# Nanobody substitutions at the surface of a glutamate 5-kinase

The target was glutamate 5-kinase from *Bradyrhizobium*, possibly a single domain of it.

Target sequence: MLAEDLQGDIAELLDDPDYGRKVVLRREVPGTYDETTGATAPATQLSNTTRGLLLGYRDSLVDGTLIKRGDRKCILRVKGMTMSPQETDLLDVFDKTGKVITDTYTVVSFKTGELGGVPYLYTLQVRK

Starting nanobody, numbered sequentially like the target: QVQLVESGGGLVQPGGSLRLSCAASRSISSGFTPGWYRQAPGKERESVASHRRYKPAEYADSVKGRFTISRDNAKNTVYLQMNSLKPEDTAVYYCTTYNDFINLHSWGQGTQVTVSS

Modelled complex:
Amino acid sequence: MLAEDLQGDIAELLDDPDYGRKVVLRREVPGTYDETTGATAPATQLSNTTRGLLLGYRDSLVDGTLIKRGDRKCILRVKGMTMSPQETDLLDVFDKTGKVITDTYTVVSFKTGELGGVPYLYTLQVRK
Amino acid sequence: QVQLVESGGGLVQPGGSLRLSCAASRSISSGFTPGWYRQAPGKERESVASHRRYKPAEYADSVKGRFTISRDNAKNTVYLQMNSLKPEDTAVYYCTTYNDFINLHSWGQGTQVTVSS
């Protein structure tokens, strides 16, 4: 069993509209300083469109410090992604049509499921 | 959520056969592990059969060689073929499925199987 097999299983799950929603993970990347011109290049945007499923945390886990009321868990389809999640990334969650953003969250923390160093699952803790 | 509906239960004589069916309300092929549990009167619910993706089907020792789990992915249906039935197989049989990625465990309402002469 390879990481790619698990990626495929997760993709099939999250591509099903009964389970997944369109999401966009995005990050601003600061521009670099150019010593020749004395200027800093404009910031760029890094983003990946993928599928995600938002879940609640159990009430017993909500402690007001690490996991706050209203925090959500989001699993992501990894297949086809070129970026890995980072804290402070933004996550746009779309409606069933995939055209309207219903929520934008900030990534508070994340876990990576891996086999042989190959990611097959990202699990995010997200907060508004 | 996945709704599961069992059918095919009934009254049968010892040594007889039944085939249980379980229709799922939506796809259960991707990462879902279908299974069957049973609960006899006054006993704890027990696993009868399960078929994790990429592994051989697993069976309780008491039913090995007599019961066979299978599925038809085109119909989103899981089956339990029960042969050489014994009075000890009398129970309510529940179709189940579990998805490790989302920690989702779904149960049907159950179907009664009674093995009696």

All structures and binding effects were computed rather than measured, and could be mistaken.

## 1. Binder positions 32 and 99

Modeling suggested that, with isoleucine in place of Phe32 and leucine in place of Asn99, the binder lost affinity. Phe32, in CDR1, had packed against target Leu13 and Tyr19, whereas Asn99, in CDR3, only grazed Leu13. The variant could not be placed reliably, so the starting design remained the incumbent. Loss of the aromatic ring was a possible cause.

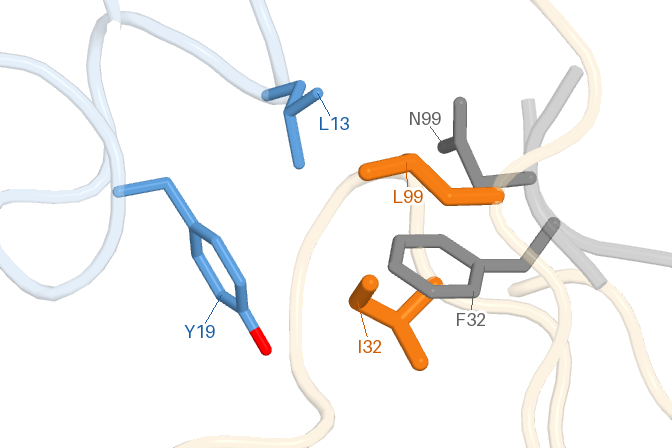
Isoleucine at binder position 32 and leucine at 99 near target Leu13 and Tyr19, with old side chains gray, new ones orange and target residues blue. Dashes in these pictures mark polar contacts in a single prediction; the text goes by what most predictions agree on, which may be fewer bonds.

## 2. Binder positions 29 and 100

The variant with asparagine in place of Ser29 and arginine in place of Asp100 was predicted to associate more readily. Ser29 had scarcely reached target Glu12; the longer asparagine packed against it and hydrogen-bonded to its backbone. Arg100 merely brushed target Met1 and Leu6, although removing a negative charge may have suited this acidic surface. Both substitutions were carried forward.

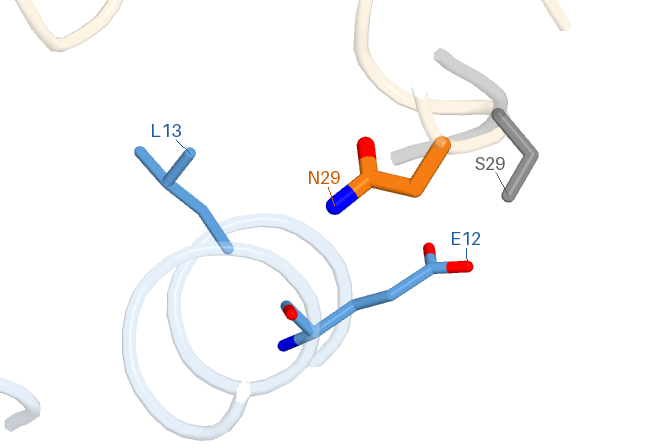
Asparagine at binder position 29, with target Glu12 and Leu13.

## 3. Binder positions 27 and 102

Aspartate in place of Ser27, with valine in place of Ile102, produced a large predicted loss. Ser27 had hydrogen-bonded to target Asp16 and, through backbone, to Asp18 and Tyr19, while Ile102 lay against target Leu53 and Leu55. No dependable pose emerged, and the incumbent stood. Repulsion between carboxylates or a shortened hydrophobic side chain could have been responsible.

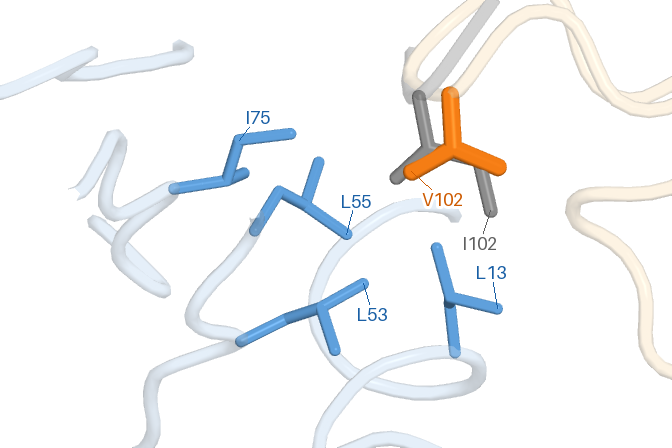
Valine at binder position 102, with target Leu13, Leu53, Leu55 and Ile75.

## 4. Binder positions 31 and 54

With serine in place of Gly31 and arginine in place of Tyr54, the modeled binder plausibly bound better. Gly31 had only skimmed target Glu12, but serine packed against target Leu13. In CDR2, Arg54 replaced a marginal contact with a salt bridge to target Asp9 and packing against Asp5, suggesting a benefit from complementary charge. Binder Arg26 gained a salt bridge to target Asp16, while Ser27 lost hydrogen bonds. This variant became the incumbent.

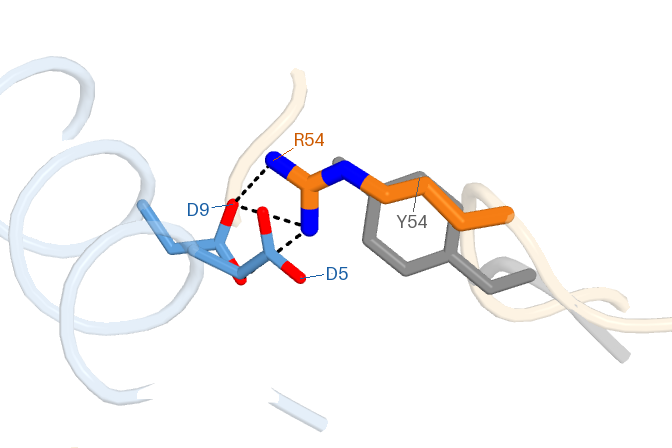
Arginine at binder position 54, with target Asp5 and Asp9.

## 5. Binder positions 29 and 32

Next to the incumbent, the variant with threonine in place of Asn29 and arginine in place of Phe32 was expected to bind far worse. Asn29 had been hydrogen-bonding to target Asp16 and the Glu12 backbone, and Phe32 had covered target Leu13 and Tyr19. The model found no convincing arrangement, perhaps because a charge suited that nonpolar patch poorly or threonine lacked reach. Neither substitution was kept.

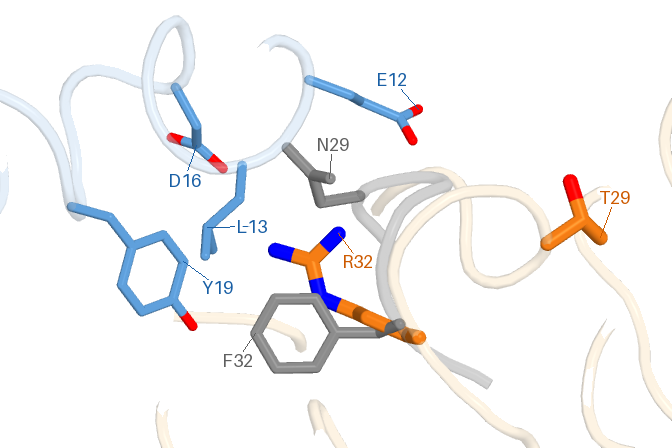
Threonine at binder position 29 and arginine at 32, with target Glu12, Leu13, Asp16 and Tyr19.

## 6. Binder positions 32 and 104

Upon introduction of tryptophan in place of Phe32 and tyrosine in place of Leu104, modeled affinity fell. Tryptophan preserved the packing against target Leu13 and Tyr19, while Tyr104 lost leucine's faint contact with Tyr19. Binder Asn29 gave up its hydrogen bonds as Ser30 formed others, and Ile102 left target Leu13. The bulkier ring may have displaced its neighbors, and the incumbent was retained.

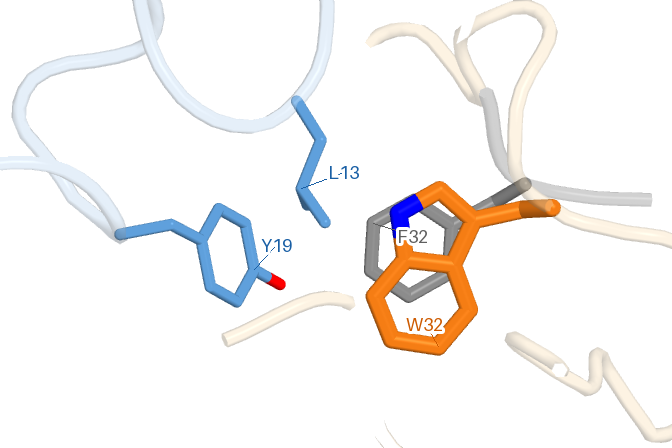
Tryptophan at binder position 32, with target Leu13 and Tyr19.

## 7. Binder positions 52 and 55

The variant with tyrosine in place of both Arg52 and Lys55 was computed to bind more readily. Arg52 had lacked a stable contact, and Lys55 had only grazed target Met1. Tyr52 packed against target Met1 and Asp9, hydrogen-bonding to the latter; Tyr55 packed against Met1 and Asp5, hydrogen-bonding to Asp5 and the Leu2 backbone. Rings bearing hydroxyls apparently served this mixed surface better than poorly engaged positive charges. Binder Ser30 also gained hydrogen bonds to target Asp9 and Glu12, and the variant became the incumbent.

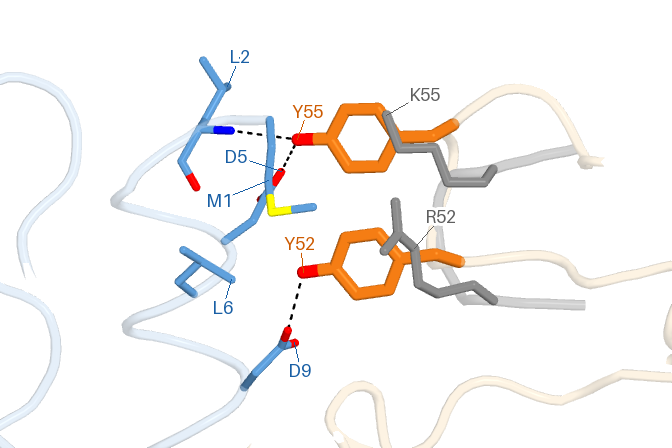
Tyrosines at binder positions 52 and 55, with target Met1, Leu2, Asp5, Leu6 and Asp9.

## 8. Binder positions 26 and 101

Lysine in place of Arg26, with leucine in place of Phe101, gave a predicted loss. Arginine had formed salt bridges with target Asp16 and Asp18, whereas lysine reached only Asp18. Leu101 kept the packing against target Asp9 and Ile10 and added Leu13. The missing bridge, which arginine's broad guanidinium group could supply, was a plausible explanation, though binder Ser30 also lost its bond to Asp9. The pair was discarded.

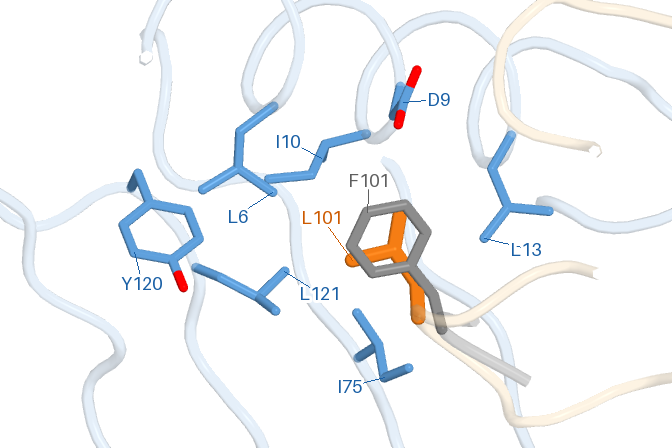
Leucine at binder position 101, with target residues including Asp9, Ile10 and Leu13.

## 9. Binder positions 34 and 101

With threonine in place of Pro34 and valine in place of Phe101, the binder was predicted to bind about the same. Neither residue at position 34 engaged the target consistently. Valine maintained contact with target Asp9 and Ile10 and added Leu13, suggesting that a ring was dispensable. Binder Arg26 exchanged both salt bridges for other contacts, so those bridges were not always required. The incumbent stayed.

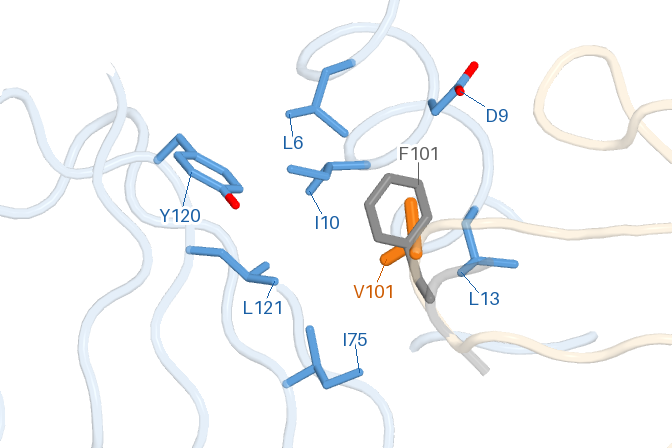
Valine at binder position 101, with target residues including Leu6, Asp9, Ile10 and Leu13.

## 10. Binder positions 52 and 102

Relative to the incumbent, the variant with leucine in place of Tyr52 and tyrosine in place of Ile102 bound far worse in the model. Leu52 lost the packing on target Met1 and Asp9 and, lacking a hydroxyl, the hydrogen bond to Asp9. Ile102 had contacted target Leu13, Tyr19 and Leu55; tyrosine instead lay against Leu53, Leu55 and Ile75. Either change could have accounted for the decline, and neither was kept.

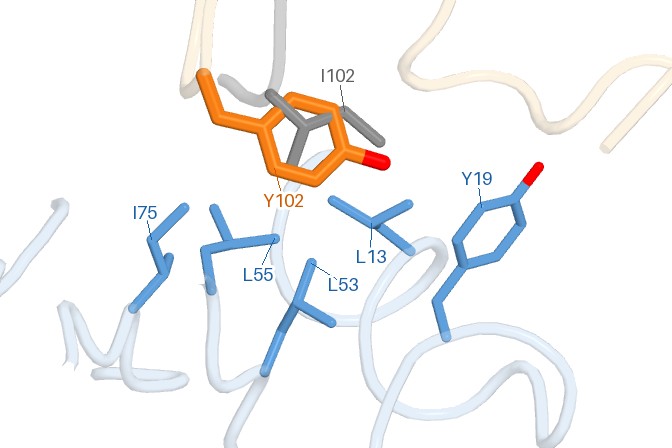
Tyrosine at binder position 102, with target Leu13, Tyr19, Leu53, Leu55 and Ile75.

## 11. Binder positions 53 and 101

Modeling suggested that, with lysine in place of Arg53 and valine in place of Phe101, the binder roughly retained its affinity. Arg53 had bridged to target Asp5 and Asp9, also packing against Asp5 and bonding to its backbone. Lysine bridged to Asp9 and Glu12, so this acidic helix seemed to accept either cation. Valine again added target Leu13 to its contacts, and binder Arg100 gained a bridge to Asp9. The incumbent was unchanged.

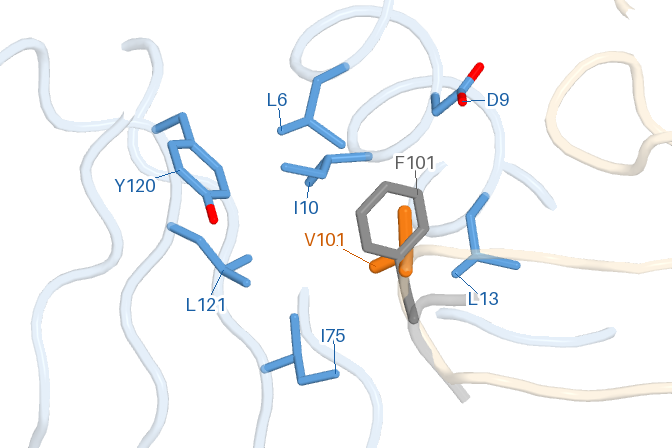
Valine at binder position 101, with target residues including Asp9, Ile10 and Leu13.

## 12. Binder positions 54 and 102

The variant with tyrosine in place of both Arg54 and Ile102 was predicted to associate far less readily and was set aside. Tyr54 replaced a salt bridge to target Asp5 with a hydrogen bond and packing. Tyr102 kept target Leu13 and Leu55 but exchanged Tyr19 for Leu53. Tyrosine at 102 had now accompanied two large losses, hinting at a poor fit, although the lost charge may also have mattered.

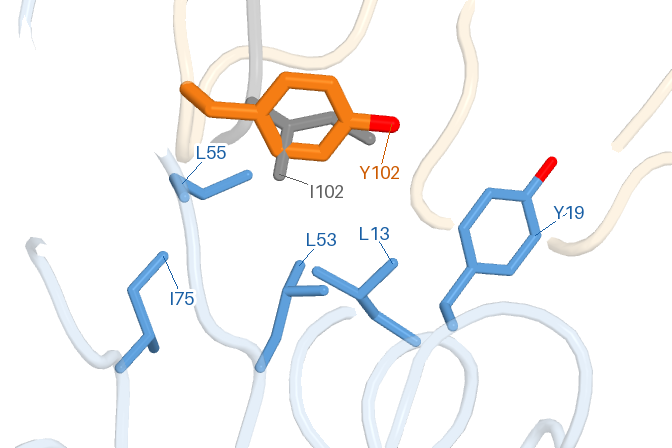
Tyrosine at binder position 102, with target Leu13, Tyr19, Leu53, Leu55 and Ile75.

## 13. Binder positions 32 and 104

Isoleucine in place of Phe32, with phenylalanine in place of Leu104, brought a large computed loss. Ile32 no longer held target Leu13 or Tyr19, and Phe104 lost leucine's marginal contact with Tyr19. Binder Ile102 also left target Leu55. Together with the first variant, this suggested that hydrophobicity alone was insufficient at position 32. The incumbent stood.

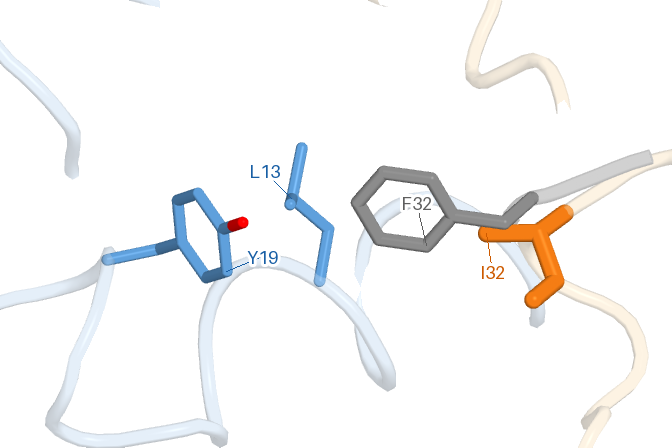
Isoleucine at binder position 32, with target Leu13 and Tyr19.

## 14. Binder positions 30 and 54

With glutamine in place of Ser30 and glycine in place of Arg54, the modeled binder bound far worse. Gln30 kept the backbone hydrogen bond to target Glu12 but lost serine's bond to Asp9. Glycine abolished the bridge to target Asp5, and binder Tyr52 and Arg53 also shed contacts. Since the Ser30 bond had disappeared in neutral variants too, position 54 was the likelier cause. Both substitutions were dropped.

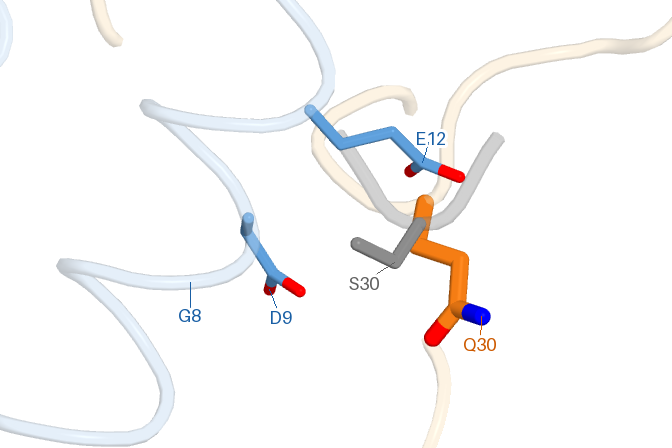
Glutamine at binder position 30, with target Gly8, Asp9 and Glu12.

## 15. Binder positions 30 and 101

Next to the incumbent, the variant with proline in place of Ser30 and leucine in place of Phe101 was expected to bind about equally well. Proline traded serine's hydrogen bonds for packing against target Glu12, and Leu101 contacted target Asp9, Ile10 and Leu13. Binder Arg53 lost its bridge to Asp5 while Arg100 gained one to Asp9. The incumbent remained, but this tolerance of leucine pointed toward Lys26 as the liability in variant 8.

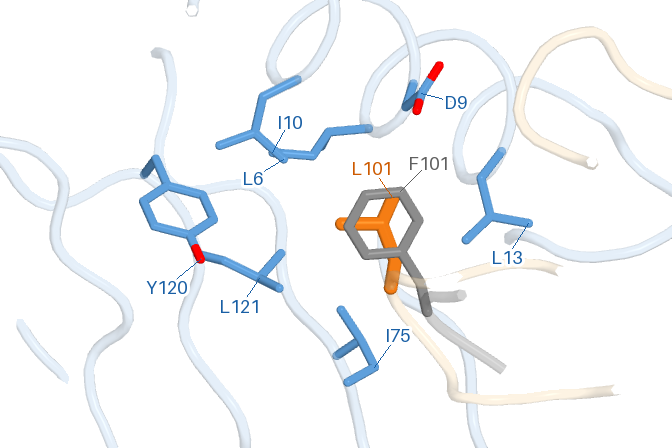
Leucine at binder position 101, with target residues including Leu6, Asp9, Ile10 and Leu13.

## 16. Binder positions 31 and 54

Modeling indicated that, with threonine in place of Ser31 and asparagine in place of Arg54, the binder lost much affinity. Threonine packed against target Asp9 as serine had, but the short, neutral Asn54 no longer engaged target Asp5. Binder Tyr52 also lost its packing on Asp9. The result again implicated the charge at position 54, without isolating it, and the incumbent was kept.

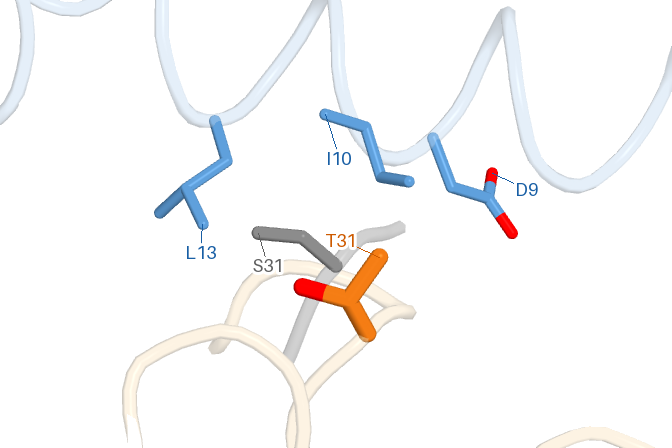
Threonine at binder position 31, with target Asp9, Ile10 and Leu13.

## 17. Binder positions 30 and 32

The variant with glycine in place of Ser30 and lysine in place of Phe32 was predicted to associate less readily. Gly30 lost its hydrogen bonds and only skimmed target Asp9 and Glu12. Lys32 abandoned target Leu13 and Tyr19 for a faint contact with Glu12. New hydrogen bonds from binder Ser31 apparently did not compensate for the missing ring, and the incumbent stood.

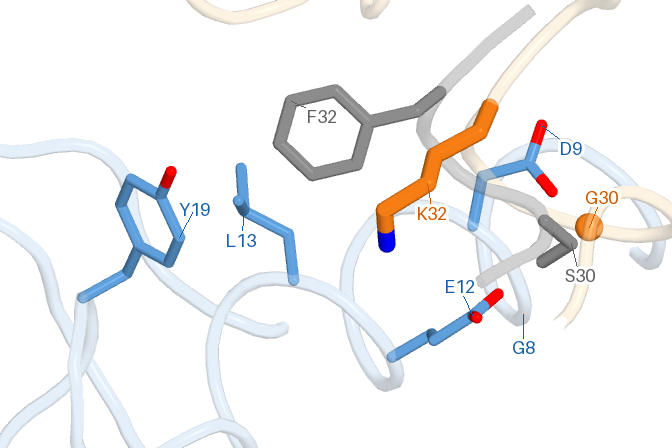
Glycine at binder position 30 and lysine at 32, with target Gly8, Asp9, Glu12, Leu13 and Tyr19.

## What the predictions favored

The best design was variant 7, which carried Asn29, Ser31, Tyr52, Arg54, Tyr55 and Arg100. It had a confidently modeled interface and was predicted to bind far better than the starting nanobody.

Final sequence: QVQLVESGGGLVQPGGSLRLSCAASRSINSSFTPGWYRQAPGKERESVASHYRRYPAEYADSVKGRFTISRDNAKNTVYLQMNSLKPEDTAVYYCTTYNRFINLHSWGQGTQVTVSS

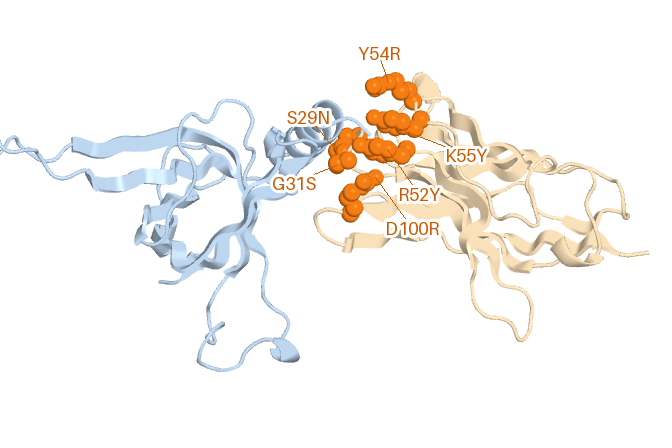
The final complex, with the target pale blue, the binder pale orange and side chains that differ from the start as orange spheres.

Because substitutions came in pairs, the preferences at individual positions remained inferences. Against the target's acidic helix, the predictions favored arginine at binder position 54, arginine or lysine at 53, and tyrosines at 52 and 55 that combined packing with hydrogen bonding around target Met1, Asp5 and Asp9. Arginine was also preferred at binder position 26, facing target Asp16 and Asp18, with Asn29 and Ser31 adding contacts along the helix.

Against the nonpolar patch of target Leu13, Tyr19 and Leu55, the models favored phenylalanine at binder position 32 and isoleucine at 102. Position 101 accepted phenylalanine, leucine or valine, and position 30 tolerated proline. The changes to avoid were replacing Phe32, even with tryptophan, shrinking or enlarging Ile102, removing the charge at 54 or the tyrosine at 52, and probably placing an acidic side chain at 27, beside the target's aspartates.